# Fitting a minibinder to a Campylobacterales helix-turn-helix protein

The surface our binder covers is a mostly helical patch, where greasy side chains lie among polar and charged ones. It belongs to an HTH cro/C1-type domain-containing protein from Campylobacterales, and the binder is a 94-residue minibinder. Every structure and outcome here comes from computer prediction, with nothing measured at the bench.

Target: MTRKDLINKIQTRRKKLNITIENLSKISHIGTRTLNRFLSGDDVKLSTIEKITQTLGLDFAGNEVVKLKDLMEKRANKKAIFLASLVQGTSSLEMQGLDKDGIENIISNFKQELLNGQYKDKLWVA

Starting binder: SKSDEQFELLLKLFNSASPIVISVKKKYKEAKKKIKGDDDDKEELKKYKKQINILILLLLILARIMEREAEKNNDEEKEDVVEEAAKVLEELKN

The predicted pose of the binder on its target:
């Protein structure tokens, strides 16, 4: 396994997940310059490579550790949890009039639109 | 009917969430005026921006689902409601 081979596996994975370079930078907490340096073949810290591969569900050899569907579901769940936190954290707002089952149904529809619907290109927006 | 109940729930959530966007945008604007450039100020602005973005995404998805329901039932009254929601959403994006 060469560094070039790892970079190619990372790029293939990123494209399959439909993650832009900008969004990968934001989600992995790596500056865009550093990420582009790595992808062009420049030397970077091992911790930088670790952040990239962990974000994409890969090991250090570029092999799949988390299945593509499971990684996408995890991402959709993270966004859904954040949305639920906003709704529950607004104790004095009009959203208090919504029942629990209704909110769960809306959260489920939210996830499905991000995974399989018209808004799947928004899944990885930070 | 079940379909009407689902549409009303979606509309209720849309109408409840849209004022929150206005409130968070106000907090964002106020925080931006007080920024002195330190890292805590920048993190607060990122927090509000993230909240606005996820709420706008929710409103977009709700409007889309309501639109599908109105078209599916060929319900002109629901189609008018969806059109008004789209107008609100366009104003919130600005």
């Amino acid at each position: 396994m060469t560094r070039k081979d790892l970079i190619n596996k990372i790029q293939t994975r990123r494209k399959k997940l439909n993650i832009t370079i900008e969004n990968l930078s934001k989600i992995s907490h790596i500056g865009t310059r550093t990420l582009n340096r790595f992808l062009s073949g420049d030397d970077v810290k091992l911790s930088t490579i670790e952040k990239i591969t962990q974000t994409l569900g890969l090991d250090f050899a570029g092999n799949e550790v988390v299945k593509l569907k499971d990684l996408m579901e995890k991402r959709a769940n993270k966004k859904a949890i954040f949305l639920a936190s906003l709704v529950q954290g607004t104790s004095s707002l009009e959203m208090q009039g919504l029942d629990k089952d209704g909110i769960e149904n809306i959260i489920s529809n939210f996830k499905q639109e991000l995974l399989n619907g018209q808004y799947k290109d928004k899944l990885w927006v930070a | 009917s079940k379909s009407d109940e689902q549409f009303e729930l979606l509309l209720k959530l849309f109408n409840s969430a849209s004022p929150i966007v206005i409130s968070v945008k106000k907090k964002y604007k106020e925080a931006k005026k007080k920024i002195k450039g330190d890292d805590d100020d920048k993190e607060e602005l990122k927090k509000y921006k993230k909240q606005i973005n996820i709420l706008i995404l929710l409103l977009l998805i709700l409007a889309r689902i309501m639109e599908r329901e109105a078209e599916k039932n060929n319900d002109e009254e629901k189609e008018d409601v969806v059109e008004e929601a789209a107008k609100v959403l366009e104003e919130l994006k600005n």

The binder's first helix lies against target M95, L98 and I106. Its second runs from target F82, L83 and L86 past F110 to E113, Q118 and Y119. Each round mutates the best design so far and is compared with it.

## Round 1: I54K and L57A

Q: Binder I54 rests on target F82, and binder L57 on target F110 and K122. Is I54K with L57A predicted to be affinity-enhancing, affinity-reducing or affinity-neutral?

A: Affinity-reducing. The model cannot place the variant reliably, so there are no new contacts to read. A charge beside an aromatic ring or the loss of leucine's bulk could be responsible. We keep the starting design.

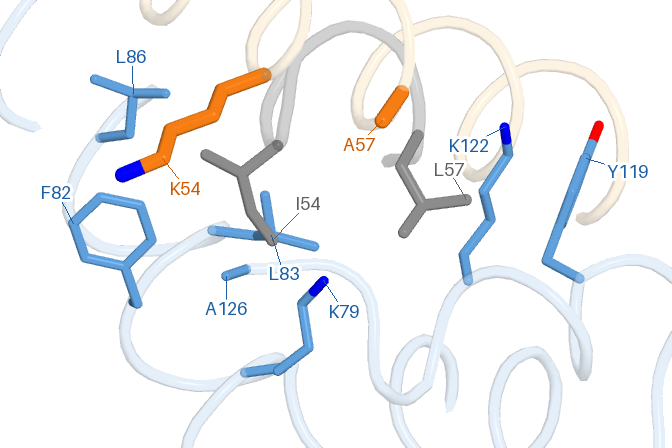
Binder I54K and L57A near target F82, L86 and K122, with old side chains gray, new ones orange and target residues blue. These views use one predicted model apiece and draw its polar contacts as dashes; some don't hold up in repeat predictions, and the text doesn't count them.

## Round 2: L9K and I54M

Q: Binder L9 touches target L98, and I54 touches target F82. What do L9K and I54M do to predicted binding strength?

A: It decreases, and the binder's position is uncertain. Methionine stays greasy, while lysine brings a charge to a hydrophobic contact. That makes L9K the likelier suspect, though neither is tested alone.

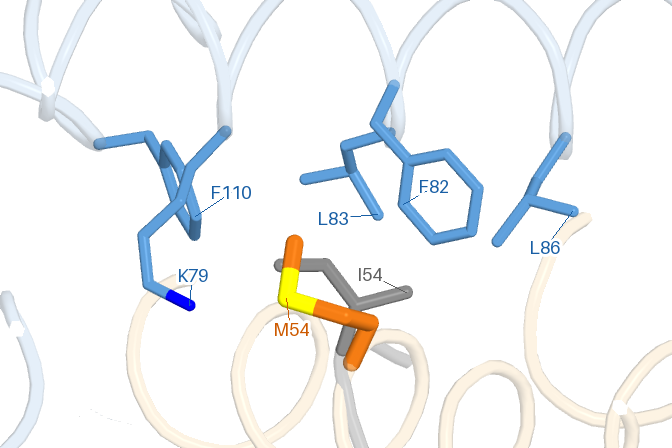
I54M near target F82, L83 and L86.

## Round 3: L62F

Q: Binder L62 only grazes target I106. What is the expected binding consequence of L62F?

A: Decline. No dependable complex emerges. A light contact need not mean spare room, and the rigid ring may not fit where leucine does.

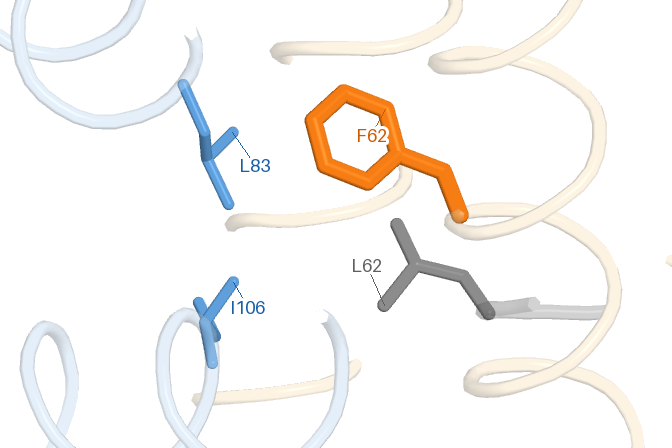
L62F beside target L83 and I106.

## Round 4: L10E and L60V

Q: Binder L10 sits against target I106, and L60 against target Y119. How would you categorise the predicted effect of L10E with L60V?

A: Affinity-reducing, with no trustworthy placement. Burying glutamate against isoleucine would be costly, and valine is a poorer helix former than leucine. Either could contribute.

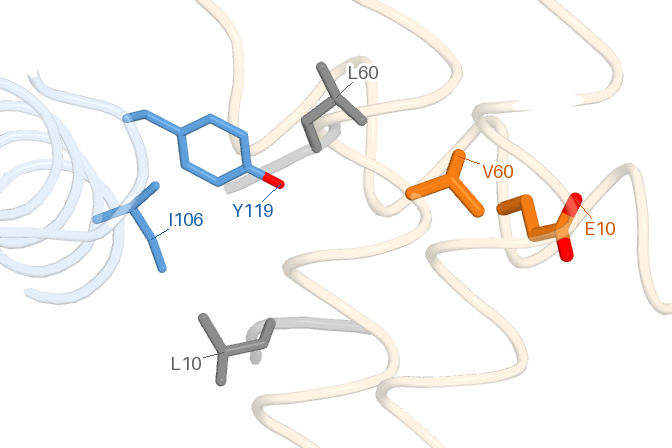
L10E and L60V laid onto the earlier design's pose, with target I106 and Y119.

## Round 5: L13Y and L57M

Q: Binder L13 nestles among target M95, L98 and I106, while L57 meets target F110 and K122. How does computed binding strength respond to L13Y with L57M?

A: It decreases, and the model is unsure how the chains meet. Tyrosine may be too bulky or polar for that greasy cluster, but methionine's share is unknown.

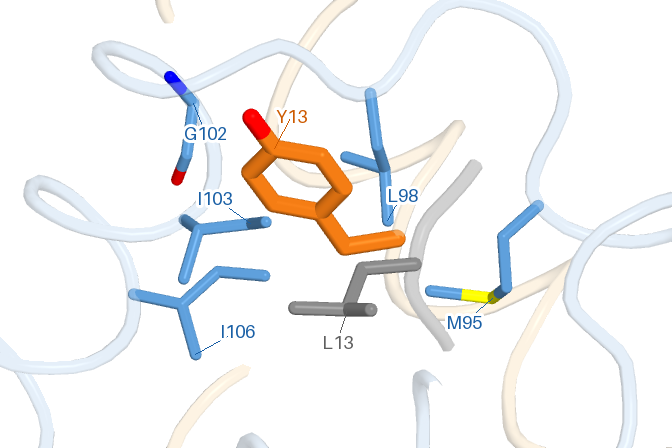
L13Y among target M95, L98 and I106.

## Round 6: I65F and R68V

Q: Binder I65 contacts target N109, and R68 forms a salt bridge with target E113. Which word describes predicted binding after I65F and R68V?

A: Decline. The docking is unreliable. Valine cannot form a salt bridge, which offers one explanation, but the new ring at 65 offers another.

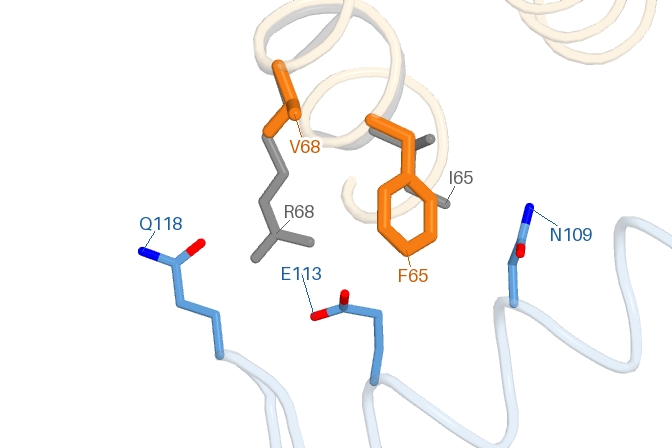
I65F and R68V near target N109, E113 and Q118.

## Round 7: I65F

Q: Now take I65F alone, replacing the binder isoleucine that meets target N109. Which category does the prediction give it?

A: Affinity-reducing, again without a settled placement. The ring is enough to do harm even with R68 present, perhaps because this spot needs a more compact side chain.

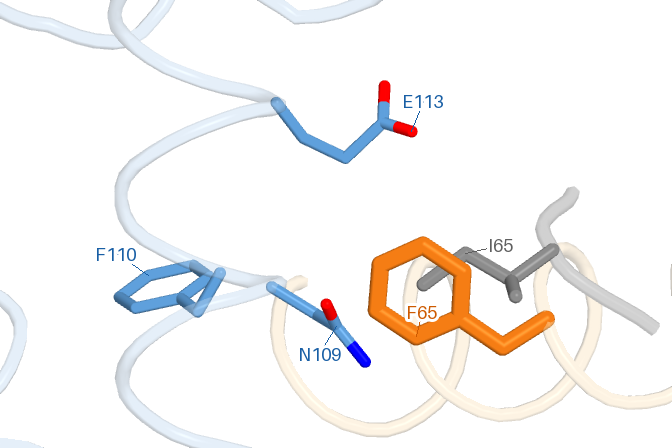
I65F beside target N109, F110 and E113.

## Round 8: Q6R and L62E

Q: Binder Q6 brushes target N105 and N109, and L62 brushes target I106. What impact do Q6R and L62E have on modelled binding strength?

A: It decreases, leaving no credible arrangement to inspect. Glutamate probably suits the greasy surroundings of position 62 poorly, although arginine cannot be cleared.

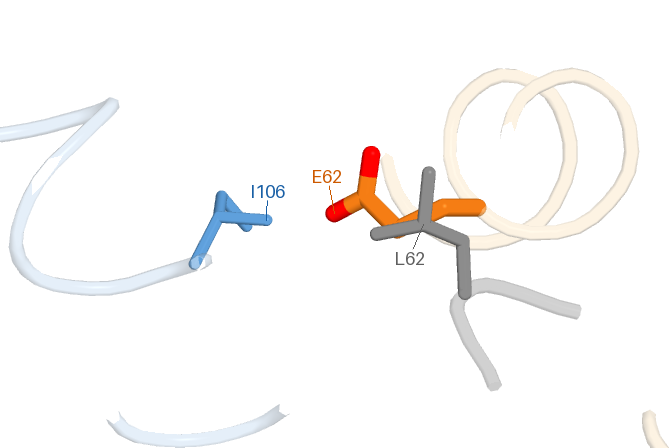
L62E laid onto the earlier design's pose, beside target I106.

## Round 9: L13F, R64K and I65T

Q: Binder L13 contacts target M95, L98 and I106. R64 lies along target Q118 and Y119, hydrogen bonding to Q118, and I65 meets target N109. What is predicted for L13F, R64K and I65T together?

A: Decline, and the complex is poorly defined. Both aromatic replacements at 13 appear in weaker variants, which hints at crowding, but both come with other mutations.

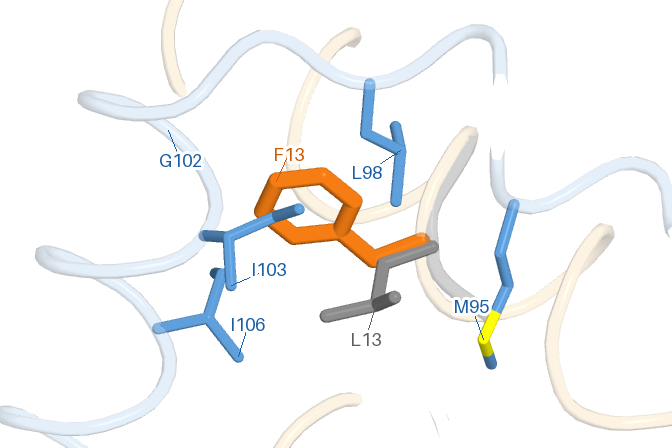
L13F laid onto the earlier design's pose, among target M95, L98 and I106.

## Round 10: K12W and Q51I

Q: Binder K12 has no lasting contact with the target, while Q51 leans on target L86. Should we expect K12W with Q51I to enhance affinity, reduce it or leave it alone?

A: The prediction is affinity-reducing. With no firm placement, contacts cannot tell us why. Adding hydrophobic side chains near the interface is evidently no guarantee of a gain.

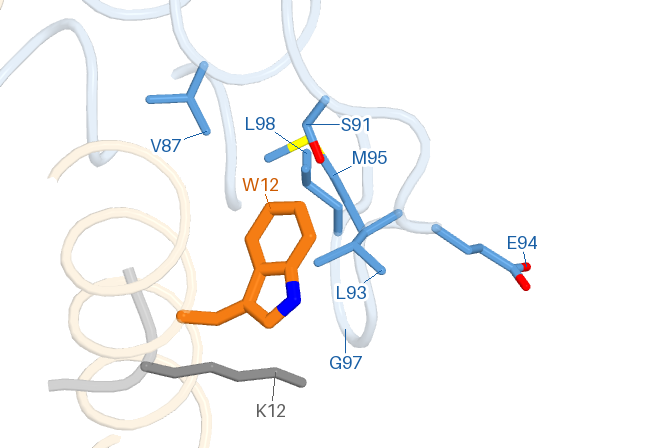
K12W near target E94, M95 and L98.

## Round 11: L9F and L57K

Q: Binder L9 rests on target L98, and L57 on target F110 and K122. Where do L9F and L57K take predicted binding strength?

A: Down, with the binder's position in doubt. Lysine at 57 might be repelled by target K122, or the ring at 9 might fit badly. The starting design remains the best design so far.

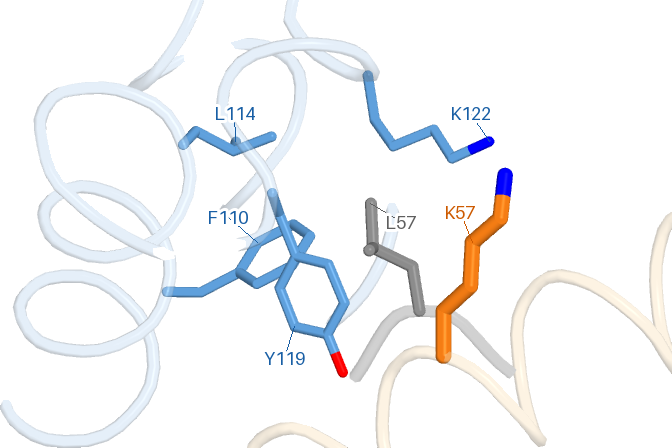
L57K near target F110, Y119 and K122.

## Round 12: S16R and K50D

Q: Binder S16 just reaches target E94, and K50 lies against target F82. What verdict sums up the computed effect of S16R with K50D on binding?

A: Improvement, and a large one. Binder R16 hydrogen bonds to the backbone of target E94 and lies against M95, while D50 makes no persistent contact. Binder Q6, L9 and L13 gain contacts with target N105, I106 and V87 respectively, though L57 loses target F110.

Arginine's reach may help seat the first helix, and removing a lysine may suit the lysine-rich target. We cannot divide the credit, and both mutations carry forward.

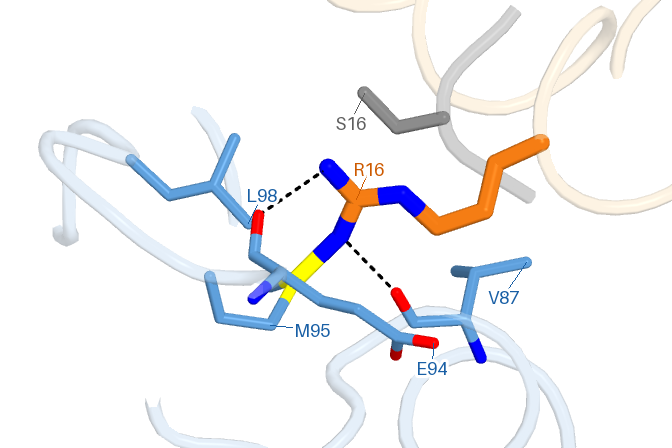
S16R near target E94, M95 and L98.

## Round 13: I65Y

Q: Binder I65 now touches both target N109 and F110. In which category of predicted affinity does I65Y belong?

A: Affinity-reducing, by a wide margin. Tyrosine keeps N109 and hydrogen bonds to target E113, but loses F110. The binder shifts, and its Q6, L10 and L13 lose target N105, I106 and V87 respectively. As with I65F, the ring seems too large, and a new hydrogen bond does not make up for it. I65 stays.

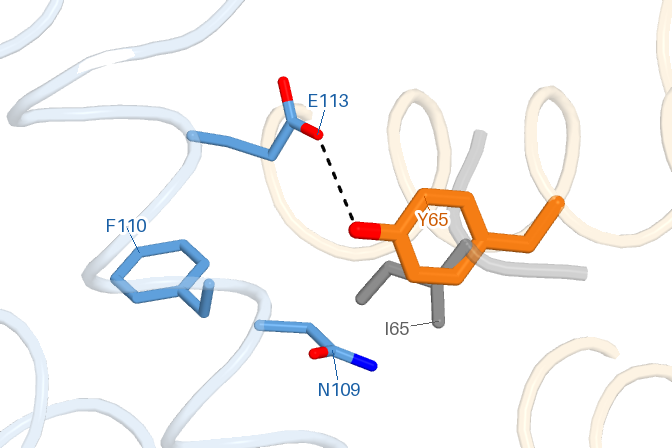
I65Y beside target N109, F110 and E113.

## Round 14: L60Q

Q: Binder L60 lies against target Y119. What is the impact of L60Q on predicted binding strength?

A: It increases. Glutamine touches the same tyrosine, so the contacts do not explain the gain. Possibly this position is partly exposed, and glutamine can cover the ring while offering its amide to water. L60Q joins the best design so far.

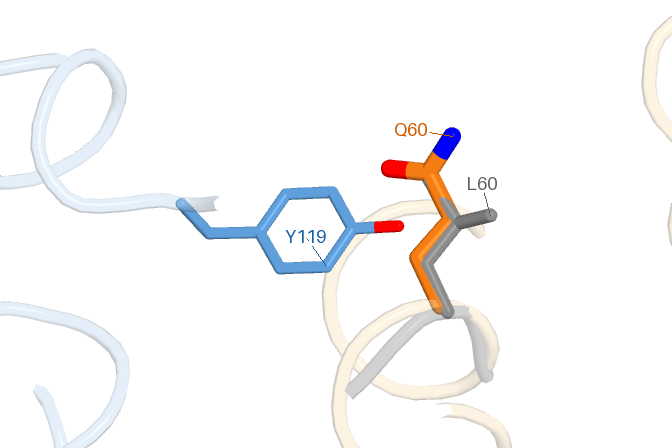
L60Q beside target Y119.

## Round 15: Q6Y, D50Y and I61L

Q: Binder Q6 touches and hydrogen bonds to target N105, D50 skims target K26, and I61 contacts target F110, E113, L114 and Y119. What do Q6Y, D50Y and I61L do to modelled binding?

A: Improvement. Binder Y6 lies across target N105 and I106 and hydrogen bonds to N109. Y50 reaches target A126, and L61 keeps the old contacts except L114. Binder R64 gains a salt bridge and close contact with target E113, plus a hydrogen bond to Q118. Binder K46 no longer sits near the like charge of target K26.

Tyrosine's ring and hydroxyl plausibly suit the mixed surface around position 6, but no mutation is isolated. All three carry forward.

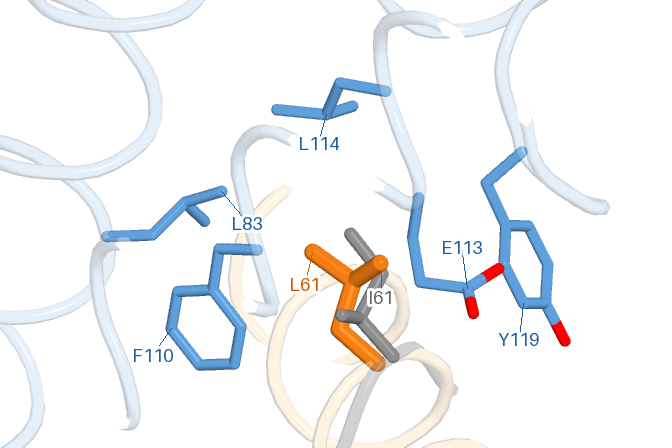
I61L among target F110, E113, L114 and Y119.

## Round 16: I54S

Q: Binder I54 now sits among target F82, L83 and L86. Is I54S expected to be affinity-enhancing, affinity-reducing or affinity-neutral?

A: Affinity-neutral. Serine retains only F82, but binder Y50 picks up target F82 and L57 picks up target L83. The neighbours appear to compensate. With no clear gain, we keep I54.

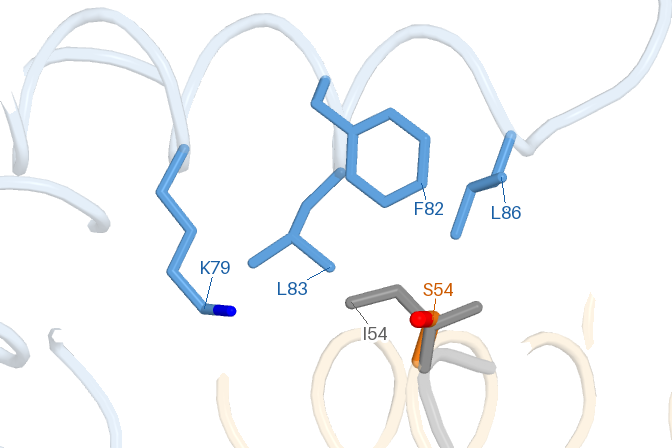
I54S near target F82, L83 and L86.

## Round 17: Y6Q and R64K

Q: Binder Y6 covers target N105 and I106 and hydrogen bonds to N109. R64 touches target E113 and Y119, with a salt bridge to E113 and a hydrogen bond to Q118. How does predicted binding strength fare with Y6Q and R64K?

A: It decreases. Q6 makes only a hydrogen bond to target N105, and K64 only one to target Q118, although binder L13 gains target M95. Thinner contact at both sites is the likely cost, and neither mutation is kept.

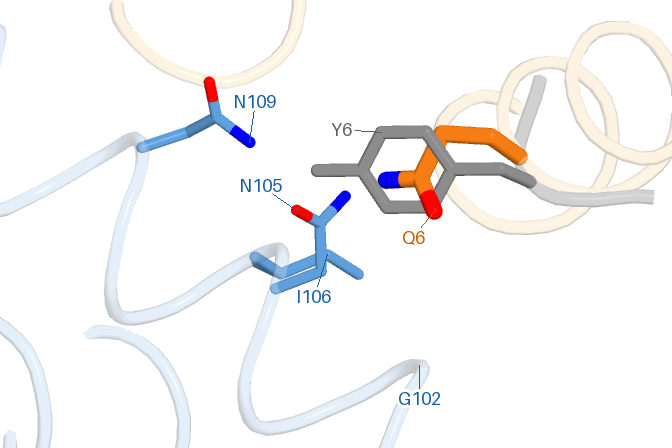
Y6Q near target N105, I106 and N109.

## Round 18: K32D, Y50D and R64K

Q: Binder K32 has no regular target partner, Y50 touches target A126, and R64 engages target E113, Q118 and Y119. What binding change is computed for K32D, Y50D and R64K?

A: None, or close to it. D32 stays clear of the target. D50 forms a salt bridge with target K26, though binder K46 again approaches that positive charge. K64 keeps arginine's partners but lacks the salt bridge.

Since R64K is tolerated here, Y6Q looks the likelier cause of the decline in round 17, unless D50 is masking a loss. The best design so far stands.

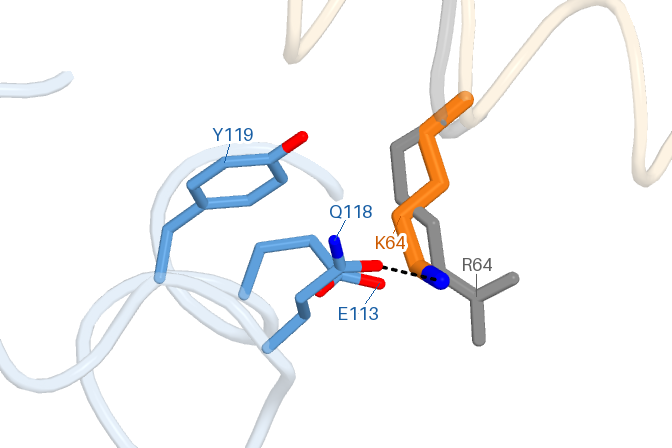
R64K beside target E113, Q118 and Y119.

## Round 19: N15T, Y50D and L59Q

Q: Binder N15 and L59 make no sustained target contact, and Y50 meets target A126. How would you categorise the predicted effect of N15T, Y50D and L59Q?

A: Affinity-neutral. None of the new side chains holds on to the target, and binder R64 loses its hydrogen bond to target Q118. That bond and the A126 contact both seem dispensable here. These mutations are not carried forward.

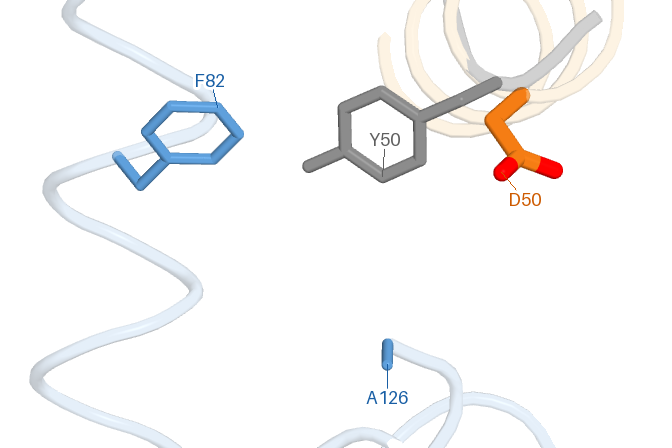
Y50D near target F82 and A126.

## What the target asks of a binder

The best design overall comes from round 15 and differs from the start by Q6Y, S16R, K50Y, L60Q and I61L. It is predicted to bind far better than the start, with a confidently modelled interface.

Final binder: SKSDEYFELLLKLFNRASPIVISVKKKYKEAKKKIKGDDDDKEELKKYKYQINILILLLQLLARIMEREAEKNNDEEKEDVVEEAAKVLEELKN

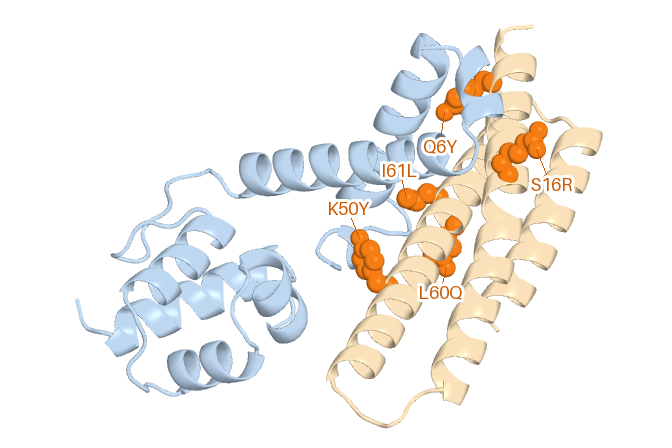
The whole final complex, with the target pale blue, the binder pale orange and side chains that differ from the start as orange spheres.

The predictions favor a core of aliphatic side chains. Binder L9 and L10 cover target I106, L13 meets target V87, and L58 spans target L83, L86, V87 and F110. Binder L61, L62 and I65 also gather around target F110, while L57 leans on target K122.

Around that core, they favor side chains that can both cover a surface and make polar contacts: tyrosine at 6 for target N105, I106 and N109, glutamine at 60 against target Y119, and arginines at 64 and 68 facing target E113. Arginine at 16 arrives with the largest gain, but shares that round with K50D and is not among the final interface's main contacts. Positions 50 and 54 look forgiving in the improved design, and lysine can be tolerated at 64.

The clearest things to avoid are aromatic rings at 65 and phenylalanine at 62, each predicted to weaken binding on its own. Rings at 13 and charges at 9, 10, 57 or 62 also look unfavorable, though that evidence comes only from combined mutations.